The antibody Fv studied here covers a patch of the REDY-like protein HapK from Amnibacterium where helices and a connecting loop place hydrophobic side chains beside a cluster of charged ones.

Target sequence: MLRAVYVRTLKEGVTDDEYIDAWMPEGTAREDYPARVTVSHSTVDERSTVTVFEFEGDPEHVLDDLGALVRPDWRDRVGALVEHTDVETIFVETVSYGSVEAPASA

Starting Fv: VH: EVQLQQSGAELVKPGASVKLSCKASGYDFTKYSLHWVKQRPGQGLEWIGLIIPDRDSTYYNEKFKTRATLTVDKSSSTAYMQLSSLTSEDSAVYYCARRSEGTFIDYFAVWGTGTTVTVSS VL: QIVLTQSPALMAASPGEKVTITCSVSSSIGIFGLHWYQQKSETSPKPWIYGASNLASGVPIRFSGSGSGTSYSLTISSLEAEDAATYYCQQIAEPPYTFGGGTKLEIK

Predicted structure:
């Protein structure tokens, strides 16, 4: 399990839909997306966000796997919406345990 | 083969405007942003801005925002940069550049041939 | 904006020598946003190293890149005459995208 992690400060007034559209491949529905994605906002500064891409992959092919998850000019499109990126890195999960109680179905 | 063919050298007077072209071939023009970069003689590279053709969206380096205008003509796969109120400090080679493809890491993989602009009285 | 400072601005070295060029970044960036370009006289820049450490197509294996955060380098393990050029680092982690001032490498 690989995680690409982005900690970003978005420009004022940027919505989640605008932000996701900046990197989401054109013509791809979210239900068909080949990774689990979470976008989370800081509880103390809503412009501060964490985006995590969780996907199965080989660390030796991580750049190709990530390339398939985003549109070709995603960095320019995201850059227009972001004041700065504090973290950009990839993690390999080495330990996993425990569970959380599932939230009520929406 | 991906290519960016730029217009020929320009000799212009102070206070005038110039419009430079960058004709793209070998790829889907609407899929990739194009960037413009300035290089003064004997000096480094300076990013002017970018244009995203399918949305006609632009982002400018603040230094150039009041004088530079980036446009595209999708039907001819051509990007343009217009630079107004020219001074001698605008004498430079201007490049267009396109991002890489087939990798997550974007860099300027394809550079245009460059257009020399000379501003002289 | 993010400022890139290259060192040295100018250097000369003999064939066979190891050469290291540095790029200091004013605030930490992800390694995927740091790139190097080679430019020879009267030609367009060429992509050389991308994502801090990946060689662009056709770049000889004597070149390598390393670094993270605010400190990056380009190394030539054994200098060859064809390596005489100006090398630029670039960040594209966030706009405005910026370049280093360049390092001009000459052969002695």
């Amino acid at each position: 399990m690989l995680r690409a992690v982005y900690v970003r400060t978005l420009k004022e007034g940027v919505t989640d839909d605008e932000y996701i559209d900046a990197w989401m491949p054109e013509g791809t529905a979210r239900e068909d997306y080949p990774a689990r994605v979470t976008v989370s906002h800081s509880t103390v500064d809503e412009r501060s966000t964490v985006t995590v891409f969780e996907f199965e992959g080989d660390p030796e092919h991580v750049l190709d796997d990530l390339g398939a998850l985003v549109r070709p000019d995603w960095r320019d499109r995201v850059g227009a919406l972001v004041e700065h990126t504090d973290v950009e890195t990839i993690f390999v999960e080495t330990v996993s345990y425990g569970s959380v109680e599932a939230p009520a179905s929406a | 083969e991906v290519q960016l063919q730029q217009s020929g050298a320009e000799l212009v007077k102070p206070g005038a405007s110039v419009k430079l072209s960058c004709k793209a071939s070998g790829y889907d023009f609407t899929k990739y942003s194009l960037h413009w970069v300035k290089q003064r003689p004997g000096q480094g590279l300076e990013w002017i801005g970018l244009i995203i053709p399918d949305r006609d969206s632009t982002y400018y380096n603040e230094k150039f925002k009041t004088r530079a205008t980036l446009t595209v003509d999708k039907s001819s796969s051509t990007a343009y940069m217009q630079l107004s109120s020219l001074t001698s400090e605008d004498s430079a080679v201007y490049y267009c550049a396109r991002r890489s493809e087939g990798t997550f890491i974007d860099y300027f993989a394809v550079w245009g041939t460059g257009t020399t602009v000379t501003v002289s009285s | 904006q993010i400022v890139l400072t290259q060192s040295p601005a100018l250097m000369a070295a003999s064939p066979g020598e190891k050469v290291t060029i540095t790029c200091s970044v004013s605030s930490s960036i992800g390694i995927f946003g740091l790139h190097w370009y080679q430019q020879k006289s009267e030609t367009s820049p060429k992509p050389w190293i991308y994502g801090a450490s990946n060689l662009a197509s056709g770049v000889p294996i004597r070149f390598s890149g390393s670094g993270s955060g605010t400190s990056y380098s380009l190394t030539i393990s054994s200098l060859e005459a064809e390596d005489a050029a100006t090398y630029y680092c670039q960040q594209i982690a966030e706009p405005p995208y910026t370049f280093g001032g360049g390092t001009k490498l000459e052969i002695k």

All structures and outcomes are model predictions, so experiments might show something different. Numbering runs sequentially along each chain. Binder residues are marked heavy or light, and all others belong to the target. Each round starts from the parent sequence, the best design so far.

## Round 1

True or false: light A93E with light P95L changes binding very little.

Result: False; predicted binding improves, and both substitutions are kept. Neither original CDR-L3 residue holds a steady contact. Light E93 forms a salt bridge with R75, despite lying near the like-charged E88, and light L95 packs against G79 and A80. Either could account for the gain.

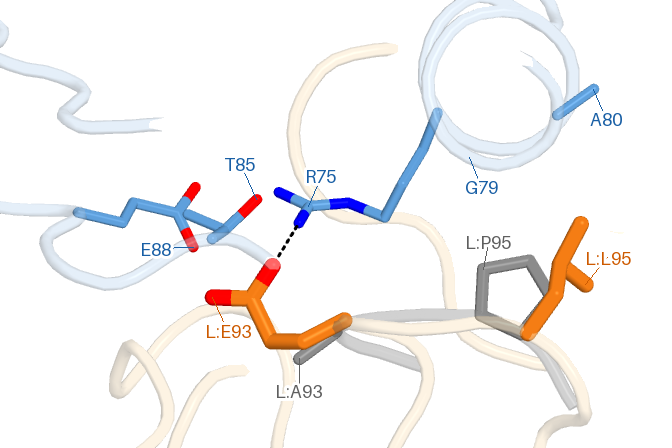
Light A93E and P95L, old side chains gray and new ones orange, with target R75, G79, A80 and E88 in blue. These views use one predicted model apiece and draw its polar contacts as dashes; a bond that most other predictions lack is treated as absent in the text.

## Round 2

Does a variant with heavy L50H, heavy I105L and light G33L bind more tightly or more loosely than the parent sequence?

Result: More loosely, by prediction. In the parent sequence, heavy L50 rests against D76 and heavy I105 against L63. The variant cannot be placed reliably on the target, so the cause stays open.

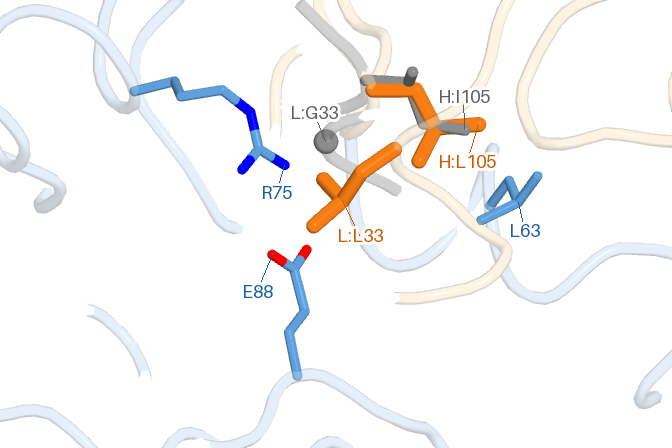
Heavy I105L and light G33L with target L63, R75 and E88.

## Round 3

What do heavy D106W and light F32V do to binding?

Result: They greatly weaken predicted binding. Heavy D106 normally lies against R75, and light F32 against L63, E88 and I90. Tryptophan may be too bulky beside R75, but no dependable structure emerges to check this.

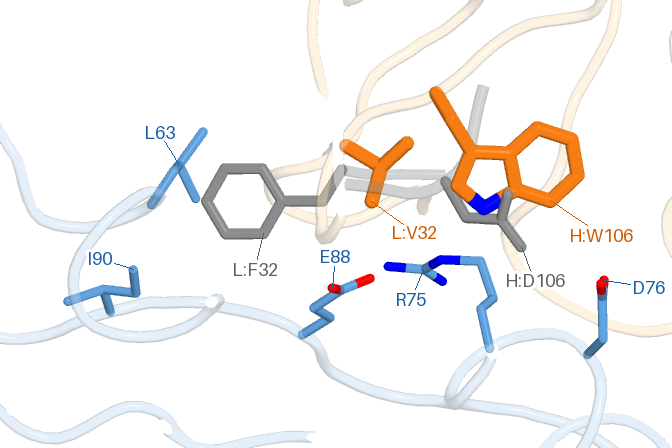
Light F32V and heavy D106W with target L63, R75, E88 and I90.

## Round 4

Suppose heavy F104M and light Y97K are introduced. What happens to binding?

Result: Little change is predicted, and the parent sequence stays. Methionine keeps the phenylalanine's packing with L63, L66 and W74, trading Y6 for G67. Lysine replaces the tyrosine's hydrogen bond to D76 with a salt bridge. Each plausibly does much of its predecessor's job.

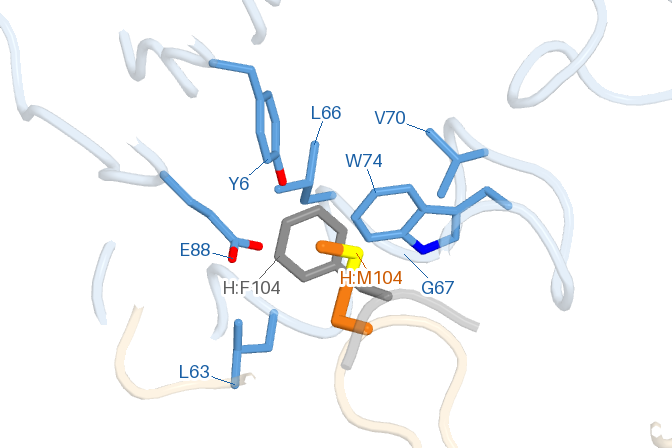
Heavy F104M with target Y6, L63, L66, G67 and W74.

## Round 5

True or false: heavy L50D, heavy Y59R and light E94D together leave binding much the same.

Result: False; computed binding deteriorates sharply, with no trustworthy pose. Heavy L50 sits against D76, so an aspartate there may be repelled. The other substitutions could contribute: light E94 packs against H84, though heavy Y59 has no steady partner.

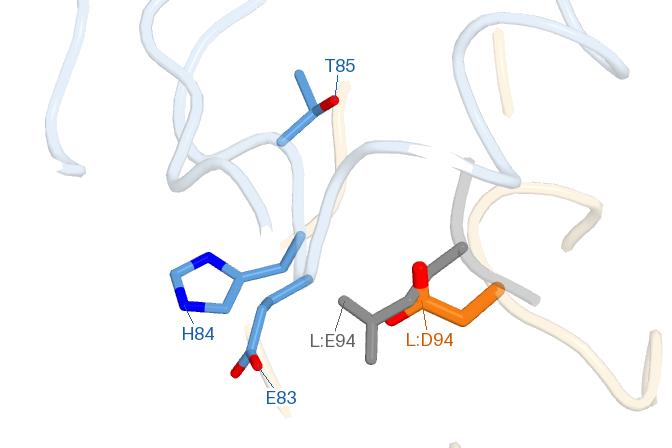
Light E94D with target E83, H84 and T85.

## Round 6

Is binding tighter or looser with heavy F104L, light L95K and light Y97F?

Result: Far looser, the model predicts. Heavy F104 loses its ring among hydrophobic residues, light L95 gives way to a charge beside G79 and A80, and light Y97 loses the hydroxyl available to D76. The variant's placement is uncertain, and these effects cannot be separated.

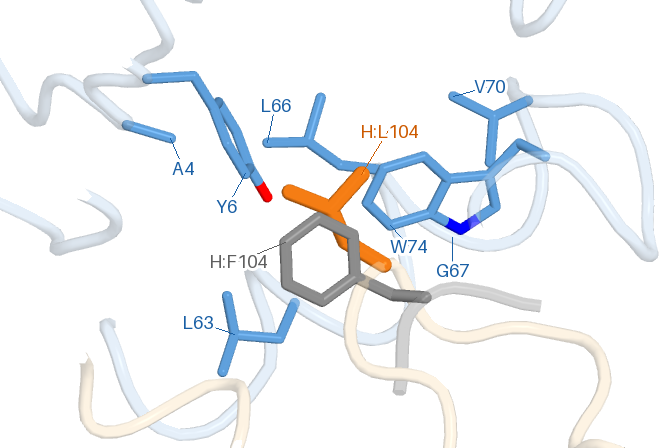
Heavy F104L with target Y6, L63, L66 and W74.

## Round 7

What does heavy G102R do to binding?

Result: Nothing notable; predicted binding holds steady, and the substitution is dropped. The glycine only grazes G67, and the arginine finds no lasting partner.

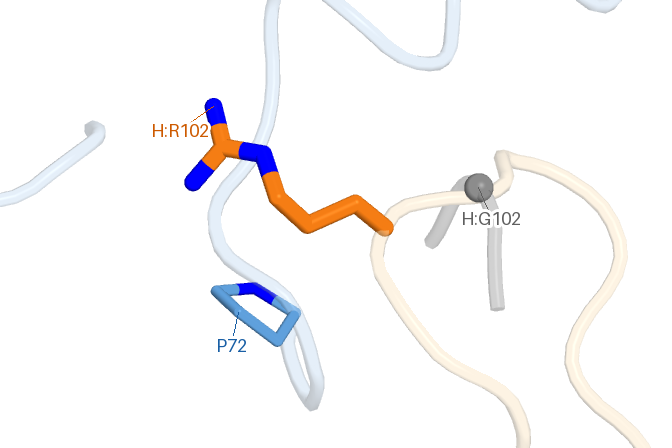
Heavy G102R with target P72.

## Round 8

Suppose the binder takes heavy D106G, light F32N and light Y97L. What follows?

Result: Little change is expected, so the parent sequence stands. Heavy G106 scarcely reaches R75, light N32 gives up the ring's packing with L63, E88 and I90, and light L97 loses the hydrogen bond to D76. These contacts seem dispensable here, although heavy R99 may compensate by settling against R75.

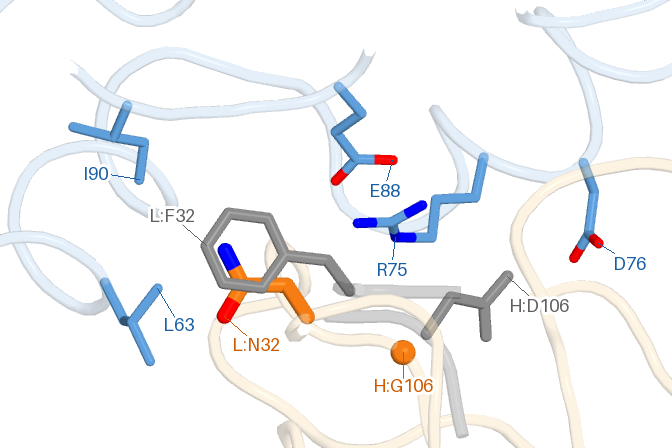
Light F32N and heavy D106G with target L63, R75, E88 and I90.

## Round 9

True or false: heavy S33G makes very little difference to binding.

Result: False; modelled binding deteriorates. This CDR-H1 serine hydrogen-bonds to D76. Glycine has no hydroxyl, and its backbone hydrogen bond to D73 apparently fails to make up the loss.

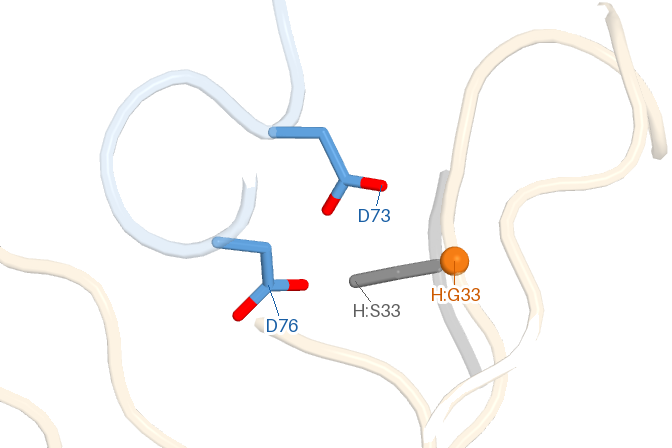
Heavy S33G with target D73 and D76.

## Round 10

Does heavy R55Q tighten or loosen binding?

Result: Neither; it is predicted to bind about as well and is not kept. Glutamine removes a positive charge near R77 but makes only glancing contact, suggesting that the repulsion costs little overall.

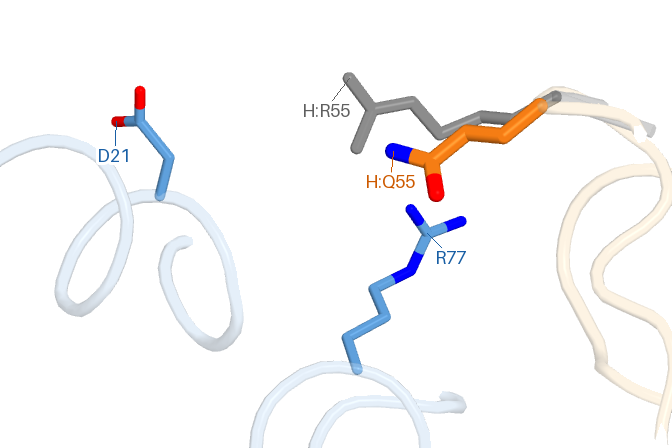
Heavy R55Q with target D21 and R77.

## Round 11

What do heavy T103A and light G33L do to binding?

Result: They strengthen predicted binding and join the parent sequence. Where threonine merely brushes G67 and W74, heavy A103 packs against G67 and makes a backbone hydrogen bond to W74, perhaps because a smaller side chain lets CDR-H3 sit closer. Light L33 lies against R75, whereas the glycine only grazes E88. Some packing is lost elsewhere, including heavy I105 against L63, and neither substitution earns sole credit.

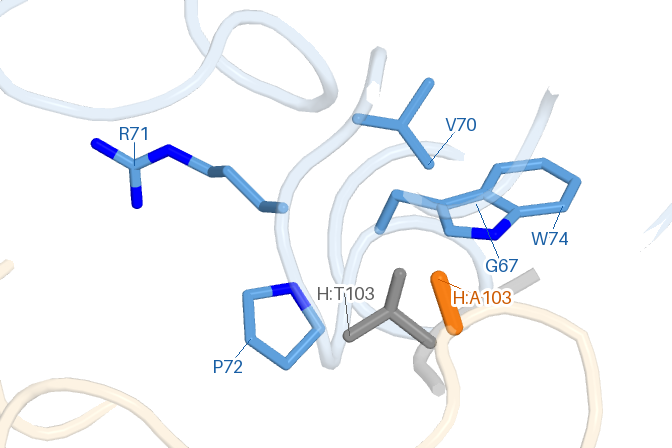
Heavy T103A with target G67, P72 and W74.

## Round 12

Suppose light L95I is introduced. What happens to binding?

Result: It is predicted to weaken. Leucine covers G79 and A80, while isoleucine reaches only G79. Branching nearer the backbone probably fits this stretch of helix less well.

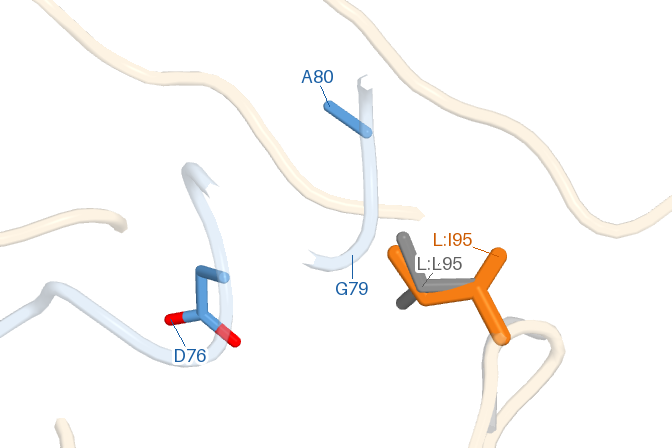
Light L95I with target D76, G79 and A80.

## Round 13

True or false: in the current parent sequence, heavy G102R changes binding very little.

Result: False; predicted binding improves, and the arginine stays. The glycine skims P72, while the arginine just reaches the oppositely charged D64. Heavy A103 gains packing with P72, and heavy D106 with R75. The same substitution is neutral in round 7, so its value appears to depend on the round 11 pair.

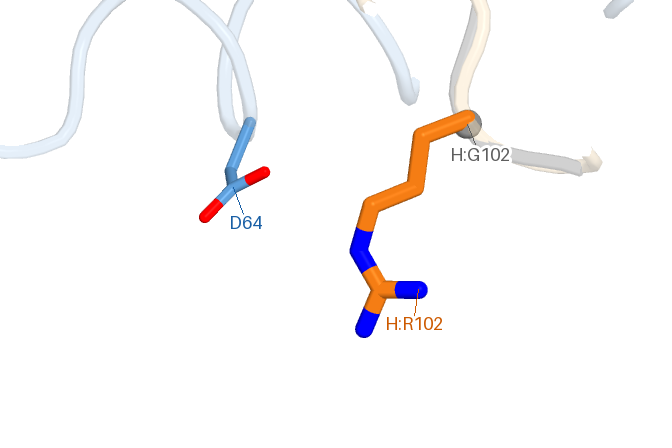
Heavy G102R with target D64.

## Round 14

Would you expect tighter or looser binding from heavy S33N, heavy F104L and light L33H?

Result: Much looser, by prediction. Heavy L104 loses the ring's contact with V70, and heavy R99 and A103 let go of P72. Those losses may dominate, even though heavy N33 retains hydrogen bonds to D73 and D76, and light H33 adds others to R75 and E88.

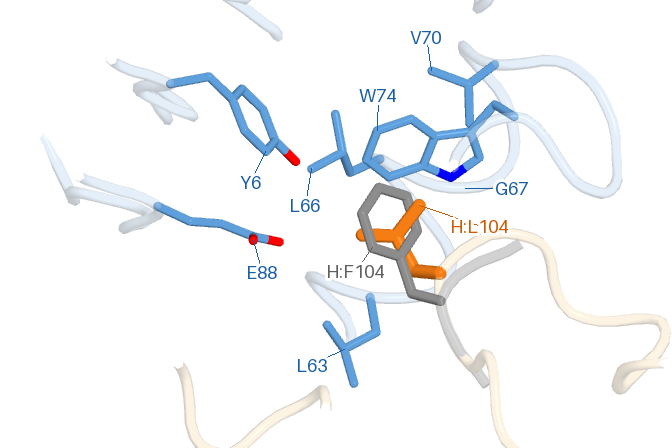
Heavy F104L with target L63, L66, V70 and W74.

## Round 15

What do heavy S33N and light L95F do to binding?

Result: They weaken modelled binding. Light F95 exchanges the leucine's A80 contact for D76. Heavy N33 keeps the serine's hydrogen bonds, but heavy R99 and A103 again lose P72, hinting that the larger asparagine disturbs CDR-H3.

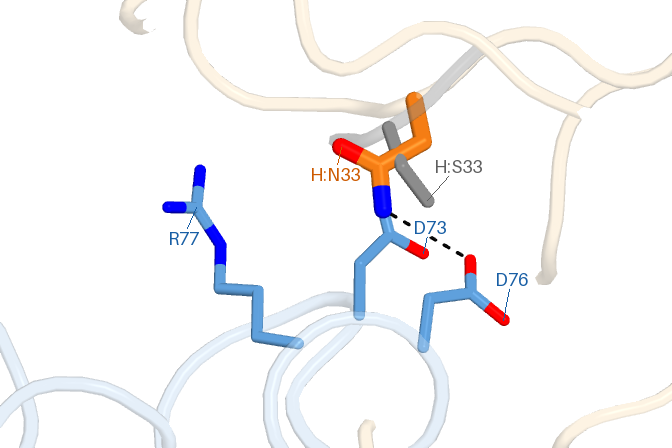
Heavy S33N with target D73, D76 and R77.

## Round 16

Suppose heavy D54L and light L33G are combined. How does binding respond?

Result: It is expected to weaken greatly. Heavy D54 forms salt bridges with R71 and R77 that leucine cannot make, and returning to light G33 removes packing against R75. Heavy R55 also loses D21, and heavy R99 loses P72. Both substitutions may contribute.

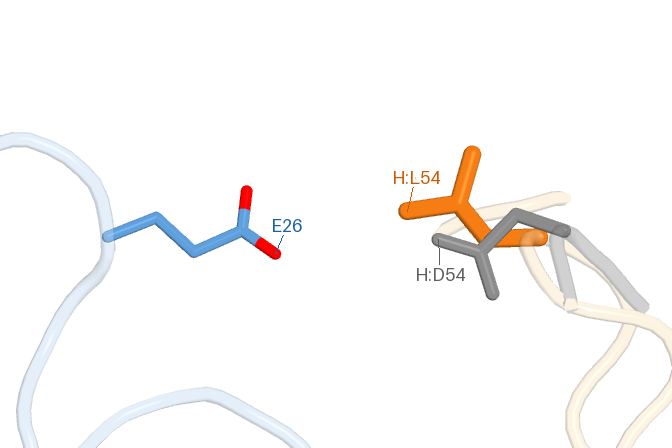
Heavy D54L with target E26, the old binder overlaid on the new pose.

## Round 17

True or false: heavy I52F, heavy I105Y and light G30N together hardly affect binding.

Result: False; computed binding improves, and all three are carried forward. Heavy F52 spans D76 and R77, where isoleucine meets only R77. Heavy Y105 recovers the L63 contact lost in round 11, while light N30 merely comes within reach of E88. The larger aromatic side chains are a plausible explanation, though neither is tested alone.

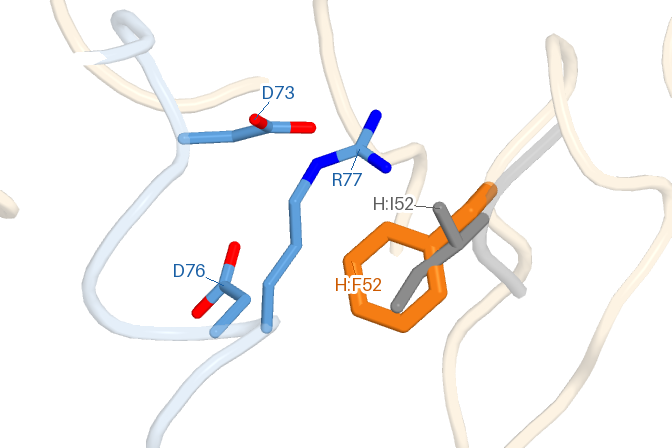
Heavy I52F with target D73, D76 and R77.

## Round 18

Do heavy K31D, heavy E101D and light F32N make binding tighter or looser?

Result: Neither; predicted binding is about equal, and the parent sequence is retained. All three positions touch the target faintly at most, before and after, which may explain why even a charge reversal matters little.

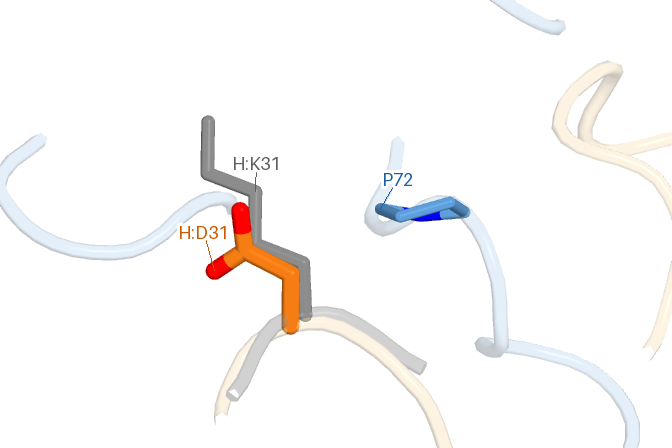
Heavy K31D with target P72.

## The best design

The round 17 design is the best overall, with far better predicted binding than the start. It carries heavy I52F, G102R, T103A and I105Y, and light G30N, G33L, A93E and P95L.

Final Fv: VH: EVQLQQSGAELVKPGASVKLSCKASGYDFTKYSLHWVKQRPGQGLEWIGLIFPDRDSTYYNEKFKTRATLTVDKSSSTAYMQLSSLTSEDSAVYYCARRSERAFYDYFAVWGTGTTVTVSS VL: QIVLTQSPALMAASPGEKVTITCSVSSSINIFLLHWYQQKSETSPKPWIYGASNLASGVPIRFSGSGSGTSYSLTISSLEAEDAATYYCQQIEELPYTFGGGTKLEIK

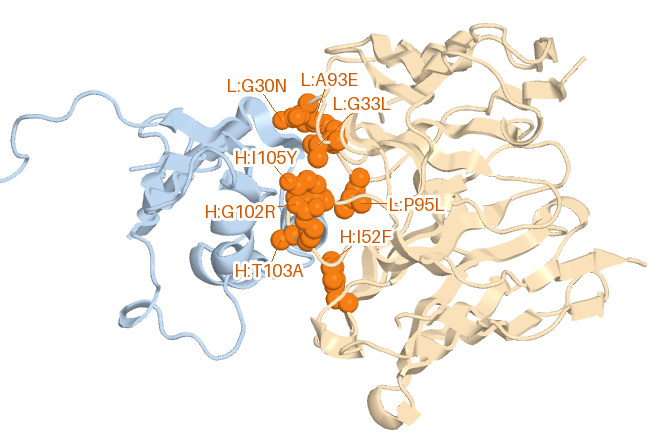
The final complex, with the target pale blue, the binder pale orange and side chains that differ from the start as orange spheres.

## What HapK wants from a binder

In the confidently modelled final interface, CDR-H3 covers the hydrophobic patch. The predictions favor heavy F104 against L63, L66, V70 and W74; methionine appears tolerated, while both combinations containing leucine there fare badly. Alongside it they favor a small heavy A103 against G67 and P72, and an aromatic heavy Y105 against L63.

On the charged surface, they favor complementary partners: heavy D54 for R71 and R77, and heavy R102, which in the final design forms a salt bridge with D64. Around D76 they favor the small hydrogen-bonding heavy S33, with nonpolar heavy L50 and F52. Light L33 against R75 and light L95 over G79 and A80 supply further nonpolar packing.

The predictions argue against glycine in place of heavy S33 and isoleucine in place of light L95. Less certainly, because the substitutions come in groups, they also argue against placing an acid beside D76, removing the charge of heavy D54, or pulling CDR-H3 away from P72.